An antibody Fv against a Xanthomonadaceae Tyr recombinase domain-containing protein

Let's begin with a tryptophan, the only aromatic residue in the site we are looking at. It sits on a strand of our target, a Tyr recombinase domain-containing protein from Xanthomonadaceae, where strands and helices present a mix of hydrophobic and charged side chains.

Here is the target: MRSVAVKFYDRAAMRRLYRANPARAPLWMFMAHTGLRRGEIIGLEKCSVVAGRLLVESDPDESGEGRTKSGKWREVPLNRYARWALRHLPGPLVTVHKDTVSDWFKKDSELANVGGHLHRLRHTFCAHMVMAGVPLRRVQILAGHAEYSTTEKYYAHLTPEGDDAAVSRLKF

And here is the starting binder, an antibody Fv: VH: QVQLQQSGAELVRPGASVTLSCKASGYTFGSQEIHWVKQTPVHGLEWIGTIILIFGYTAYNQKFKGKAILTAGKSSSTAYMELRSLTSEDSAVYYCTGRRGSVPYWGQGTLVTVSA VL: DVVMTQTPLSLPVSLGDQASISCRSSQSLEKNPVFSSLHWYLQKPGQSPNLLIYKISNRASGVPDRFSGSGSGTDFTLKISRVEAEDLGVYFCSQGLGDRITFGGGTKLEIK

Numbering runs sequentially along each chain and follows no antibody scheme. Every structure and binding effect I describe is computed rather than measured.

At the start, the heavy-chain CDR-H2 loop lies against target Val50, Leu55 and that tryptophan, Trp73, while CDR-H3 reaches Glu45. The light-chain CDR-L1 loop meets the target's helical residues Leu44 and Leu86. Each variant adds a mutation to the best design so far, which I call the baseline.

We start in CDR-H3. Predicted binding after heavy-chain R99S is far worse than that of the baseline. Arg99 hydrogen-bonds to the backbone of target Glu45 and Cys47, and with serine the binder cannot be placed reliably. Serine is probably too short to make those bonds.

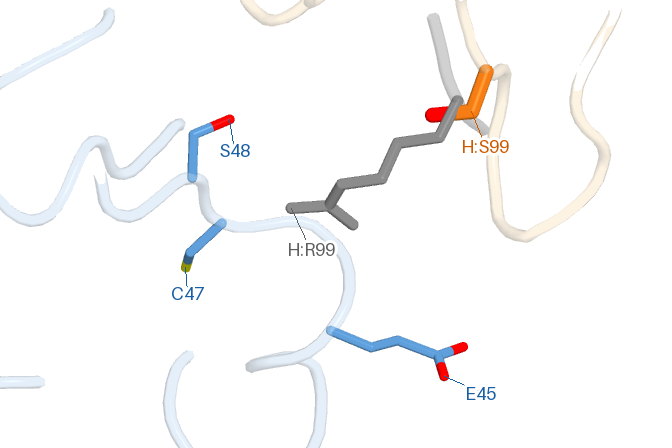
Heavy-chain R99S, overlaid on the earlier pose, with the old side chain in gray, the new one in orange, and target Glu45, Cys47 and Ser48 in blue. Only one of the repeated predictions is pictured each time, with dashes for its possible hydrogen bonds; the discussion ignores those that don't recur across predictions.

If heavy-chain F29L is made in CDR-H1, the binder is predicted to bind better. Phe29 only grazes target Glu57, and leucine has no lasting contact, although heavy-chain Ser102 now rests against target Glu45. Any benefit seems to be indirect. This variant becomes the baseline.

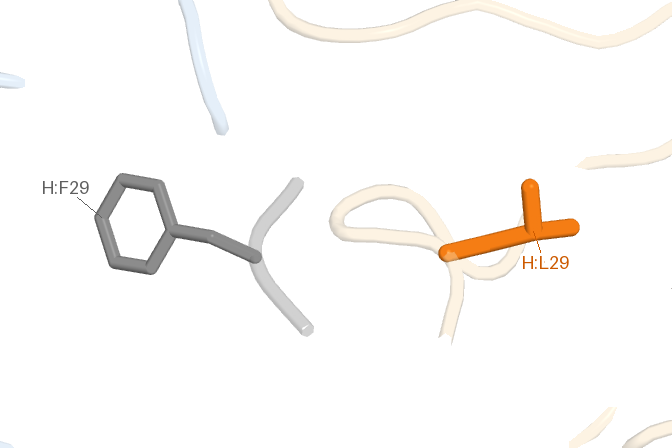
Heavy-chain F29L, with the old binder overlaid on the new pose and no target residue near enough to draw.

One would expect the heavy-chain S31G variant to bind more weakly than the baseline. Neither residue at this CDR-H1 position touches the target consistently, so the contacts offer no explanation. Glycine may make the loop more flexible, but that is a guess.

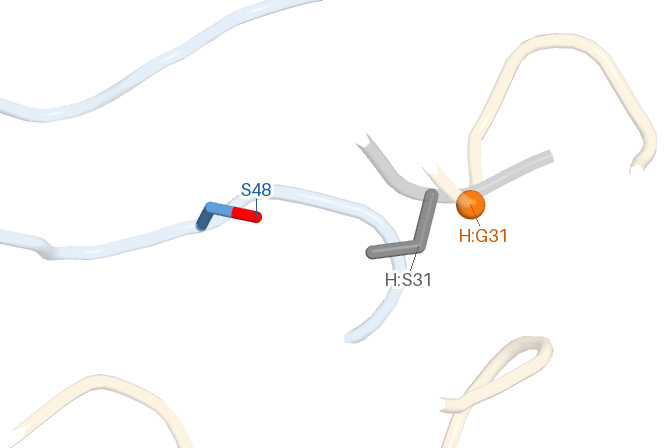
Heavy-chain S31G, shown with target Ser48.

When light-chain E30D is introduced into CDR-L1, modelled binding holds about steady. Glu30 lies against target Arg87 and forms a salt bridge with it, while the shorter aspartate loses touch. That bridge apparently adds little, and we keep Glu30.

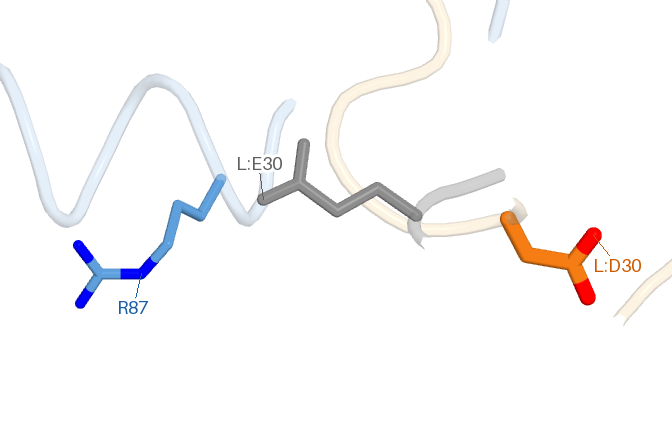
Light-chain E30D, shown with target Arg87.

In the heavy-chain F55Q variant, computed binding is weaker than in the baseline. From CDR-H2, Phe55 lies across target Leu55, Trp73 and Arg74, whereas glutamine merely brushes Trp73. Heavy-chain Gln32 and Thr50 also lose their packing against the target's strands. A flexible polar side chain seems a poor substitute for a broad, flat ring.

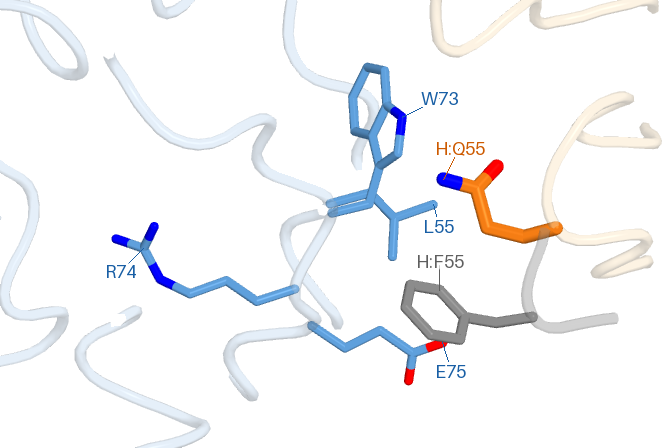
Heavy-chain F55Q beside target Leu55, Trp73, Arg74 and Glu75.

If the binder is given heavy-chain I52K, in the same loop, it is predicted to bind far worse. Ile52 nestles against target Val50 and Leu55, and the lysine variant yields no trustworthy arrangement of the complex. A long, charged side chain is presumably hard to fit against this hydrophobic pair.

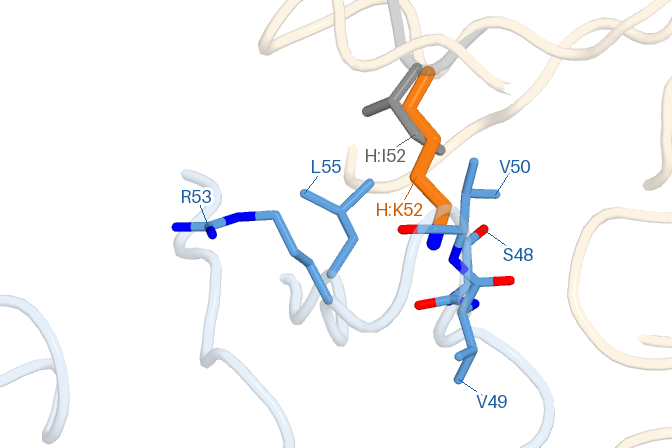
Heavy-chain I52K, overlaid on the earlier pose, with target Ser48, Val49, Val50, Arg53 and Leu55.

Over in CDR-L3, predicted binding after light-chain D99F is far worse than that of the baseline. Asp99 hydrogen-bonds to the backbone of target Ala51, in a loop, and with phenylalanine the binder's placement becomes uncertain. The ring cannot supply a side-chain hydrogen bond and may also be too bulky here.

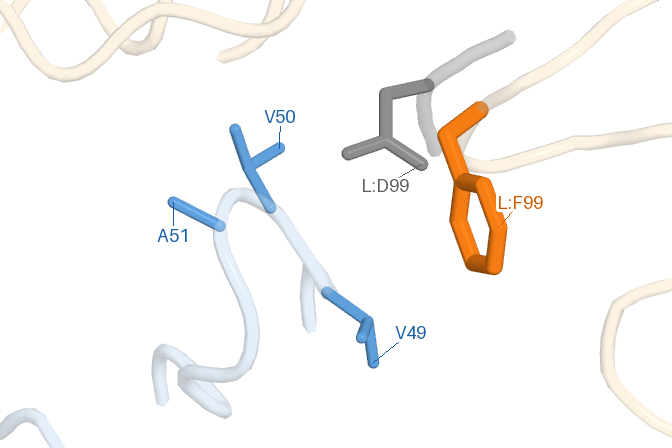
Light-chain D99F beside target Val49, Val50 and Ala51.

If heavy-chain F55L is made, the binder is expected to bind worse. Leucine keeps the contacts with target Leu55 and Trp73 but gives up Arg74, and heavy-chain Gln32, Thr50 and Ser102 each lose some packing. Hydrophobicity alone appears insufficient without the reach of the ring, so Phe55 stays.

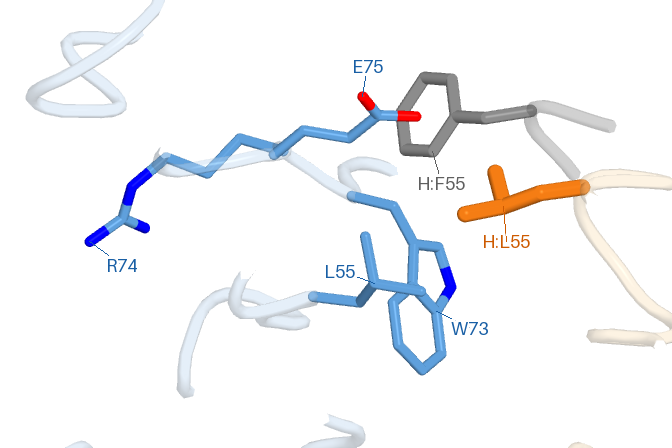
Heavy-chain F55L beside target Leu55, Trp73, Arg74 and Glu75.

Further along CDR-H2, one would expect the heavy-chain Y57L variant to bind less tightly than the baseline. Tyr57 leans on target Arg53 and Glu75, while leucine touches Ala51 and Arg53 and leaves Glu75 behind. Heavy-chain Phe55 also slips off target Arg74, and heavy-chain Ser102 stops packing against Glu45. My reading is that this position benefits from a side chain that can engage Glu75.

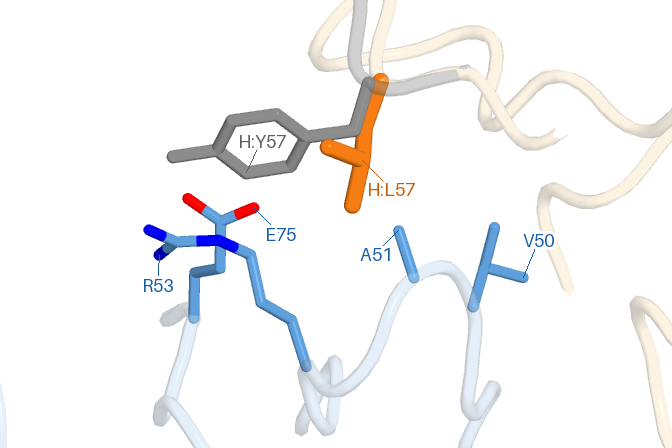
Heavy-chain Y57L with target Val50, Ala51, Arg53 and Glu75.

When heavy-chain Y57R is introduced, predicted binding improves greatly. Where tyrosine rests against target Glu75, arginine forms a salt bridge with it, while lying along Ala51 and Arg53. This puts a positive charge close to target Arg53, but the attraction to Glu75 seems to outweigh the repulsion. Light-chain Phe35 also gains contact with target Cys47. We carry Y57R forward alongside F29L.

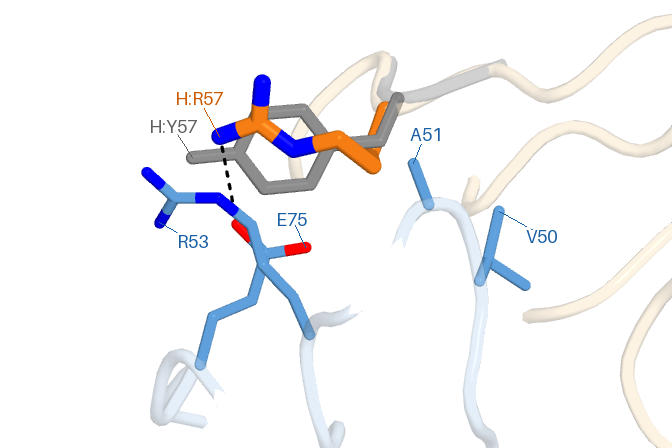
Heavy-chain Y57R with target Val50, Ala51, Arg53 and Glu75.

In the heavy-chain F55D variant, modelled binding is far weaker than in the baseline. Phe55 by now covers target Glu75 as well as Leu55, Trp73 and Arg74, and with aspartate no dependable binding position emerges. The likely cost comes from both removing the ring and placing a negative charge near Glu75.

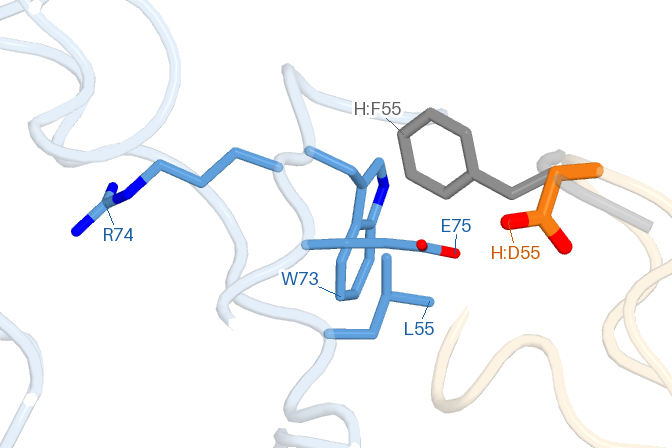
Heavy-chain F55D beside target Leu55, Trp73, Arg74 and Glu75.

If the binder is given heavy-chain R57W, the prediction is that it binds worse. Tryptophan spreads over target Arg53, Leu54, Leu55 and Glu75, and even hydrogen-bonds to Glu75, but the salt bridge is gone. Taken with tyrosine and leucine, this suggests that charge pairing matters more here than broad packing. Arg57 stays.

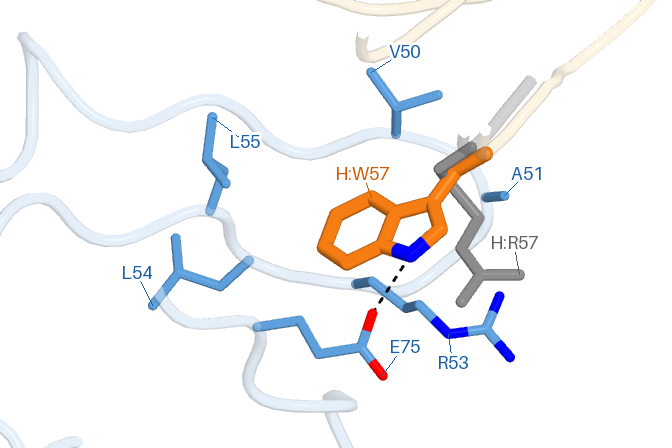
Heavy-chain R57W with target Val50, Ala51, Arg53, Leu54, Leu55 and Glu75.

Back in CDR-L3, computed binding after light-chain G98E is better than that of the baseline. Glycine hardly reaches target Val49, whereas glutamate settles against it and forms a salt bridge with Arg83 on a helix. Heavy-chain Arg57 adds packing against target Glu75, and light-chain Phe35 against Leu54, though light-chain Lys55 loses its salt bridge to target Glu45. The new charge pair plausibly helps tip the balance, and G98E joins the baseline.

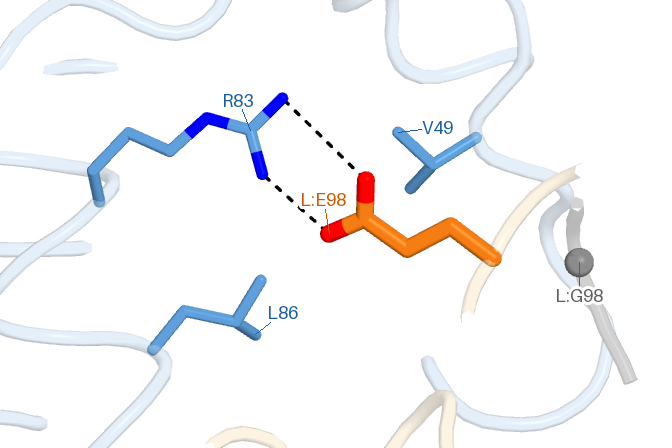
Light-chain G98E with target Val49, Arg83 and Leu86.

If heavy-chain I52N is made, the binder is predicted to bind about equally well. Asparagine keeps target Leu55, lets go of Val50 and hydrogen-bonds to Glu75. Nearby, the hydrogen bond to target Ser48 passes from heavy-chain Glu33 to the backbone of heavy-chain Ser31, and heavy-chain Ile54 picks up target Leu55. The gains and losses seem to cancel, and the baseline retains Ile52.

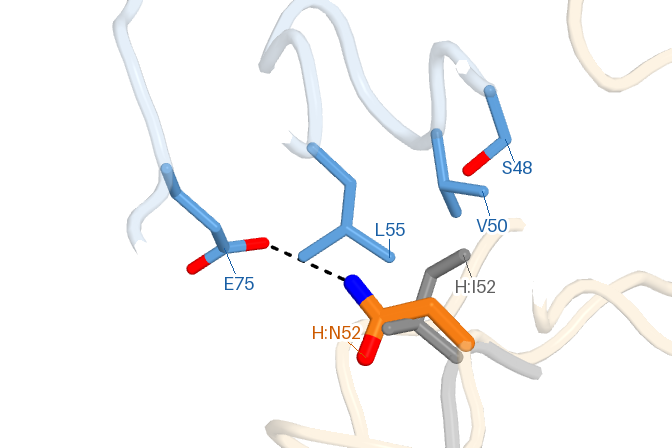
Heavy-chain I52N with target Ser48, Val50, Leu55 and Glu75.

One would expect the heavy-chain I52Y variant to bind far more weakly than the baseline. Like isoleucine, tyrosine touches target Val50 and Leu55, and it adds packing and a backbone hydrogen bond at Ser48. But the binder shifts: light-chain Phe35 leaves target Leu44 and Leu54, and light-chain Asp99 loses its backbone hydrogen bond with target Val49. The larger ring probably makes room for itself at the expense of the light-chain contacts.

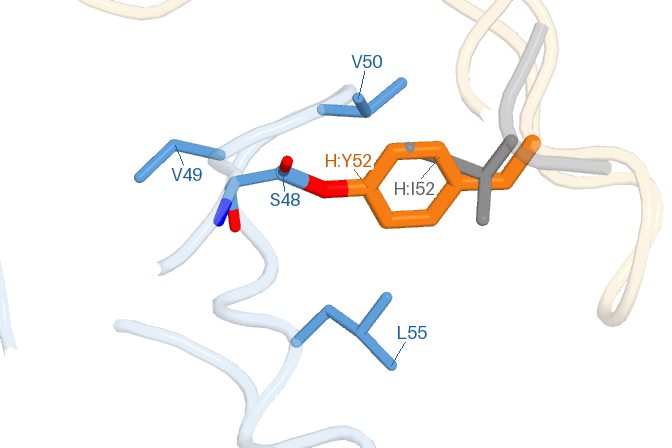
Heavy-chain I52Y with target Ser48, Val49, Val50 and Leu55.

When light-chain V34I is introduced into CDR-L1, predicted binding is essentially unchanged. Val34 sits against target Leu44, Leu86 and Leu89, and isoleucine trades Leu89 for Glu45. Either branched side chain appears to suit this patch, and we keep valine.

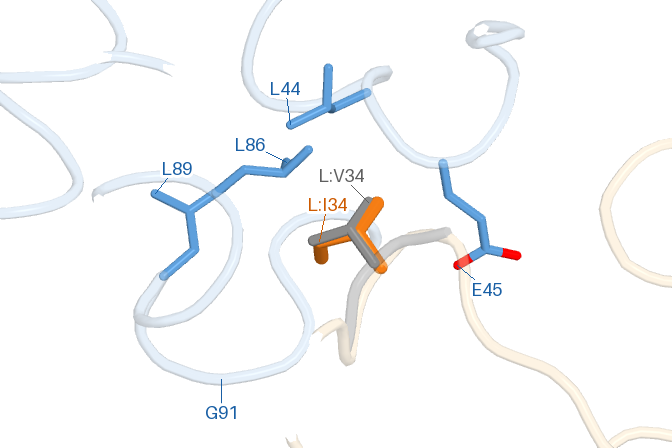
Light-chain V34I with target Leu44, Glu45, Leu86, Leu89 and Gly91.

The best design overall therefore carries heavy-chain F29L/Y57R and light-chain G98E. It is predicted to bind far better than the starting binder, and its interface is modelled with confidence.

Here is its sequence: VH: QVQLQQSGAELVRPGASVTLSCKASGYTLGSQEIHWVKQTPVHGLEWIGTIILIFGRTAYNQKFKGKAILTAGKSSSTAYMELRSLTSEDSAVYYCTGRRGSVPYWGQGTLVTVSA VL: DVVMTQTPLSLPVSLGDQASISCRSSQSLEKNPVFSSLHWYLQKPGQSPNLLIYKISNRASGVPDRFSGSGSGTDFTLKISRVEAEDLGVYFCSQGLEDRITFGGGTKLEIK

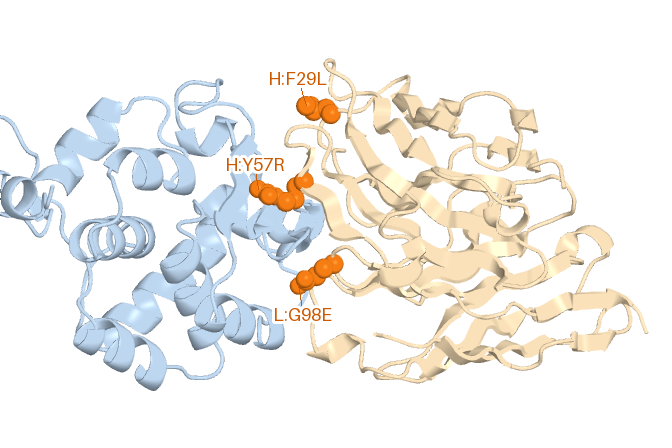
The whole final complex, with the target in pale blue, the binder in pale orange and the side chains that differ from the start as orange spheres.

So what does this target want from a binder? The predictions favor opposite charges at particular places: arginine at heavy-chain 57 for target Glu75, and glutamate at light-chain 98 for target Arg83. The salt bridge to target Arg87 seems dispensable. They also favor keeping heavy-chain Arg99 and light-chain Asp99, which hydrogen-bond to the target's backbone. Away from direct contact, they prefer leucine to phenylalanine at heavy-chain 29 and serine to glycine at heavy-chain 31.

For packing, the predictions favor an aromatic ring at heavy-chain 55 over target Leu55 and Trp73, and a compact residue, isoleucine or asparagine, at heavy-chain 52. Valine or isoleucine serves at light-chain 34, next to Phe35, against target Leu44 and Leu86. What they suggest avoiding is a long or bulky side chain at heavy-chain 52, a smaller or especially an acidic one at heavy-chain 55, and any extra local contact that comes at the price of shifting the rest of the binder.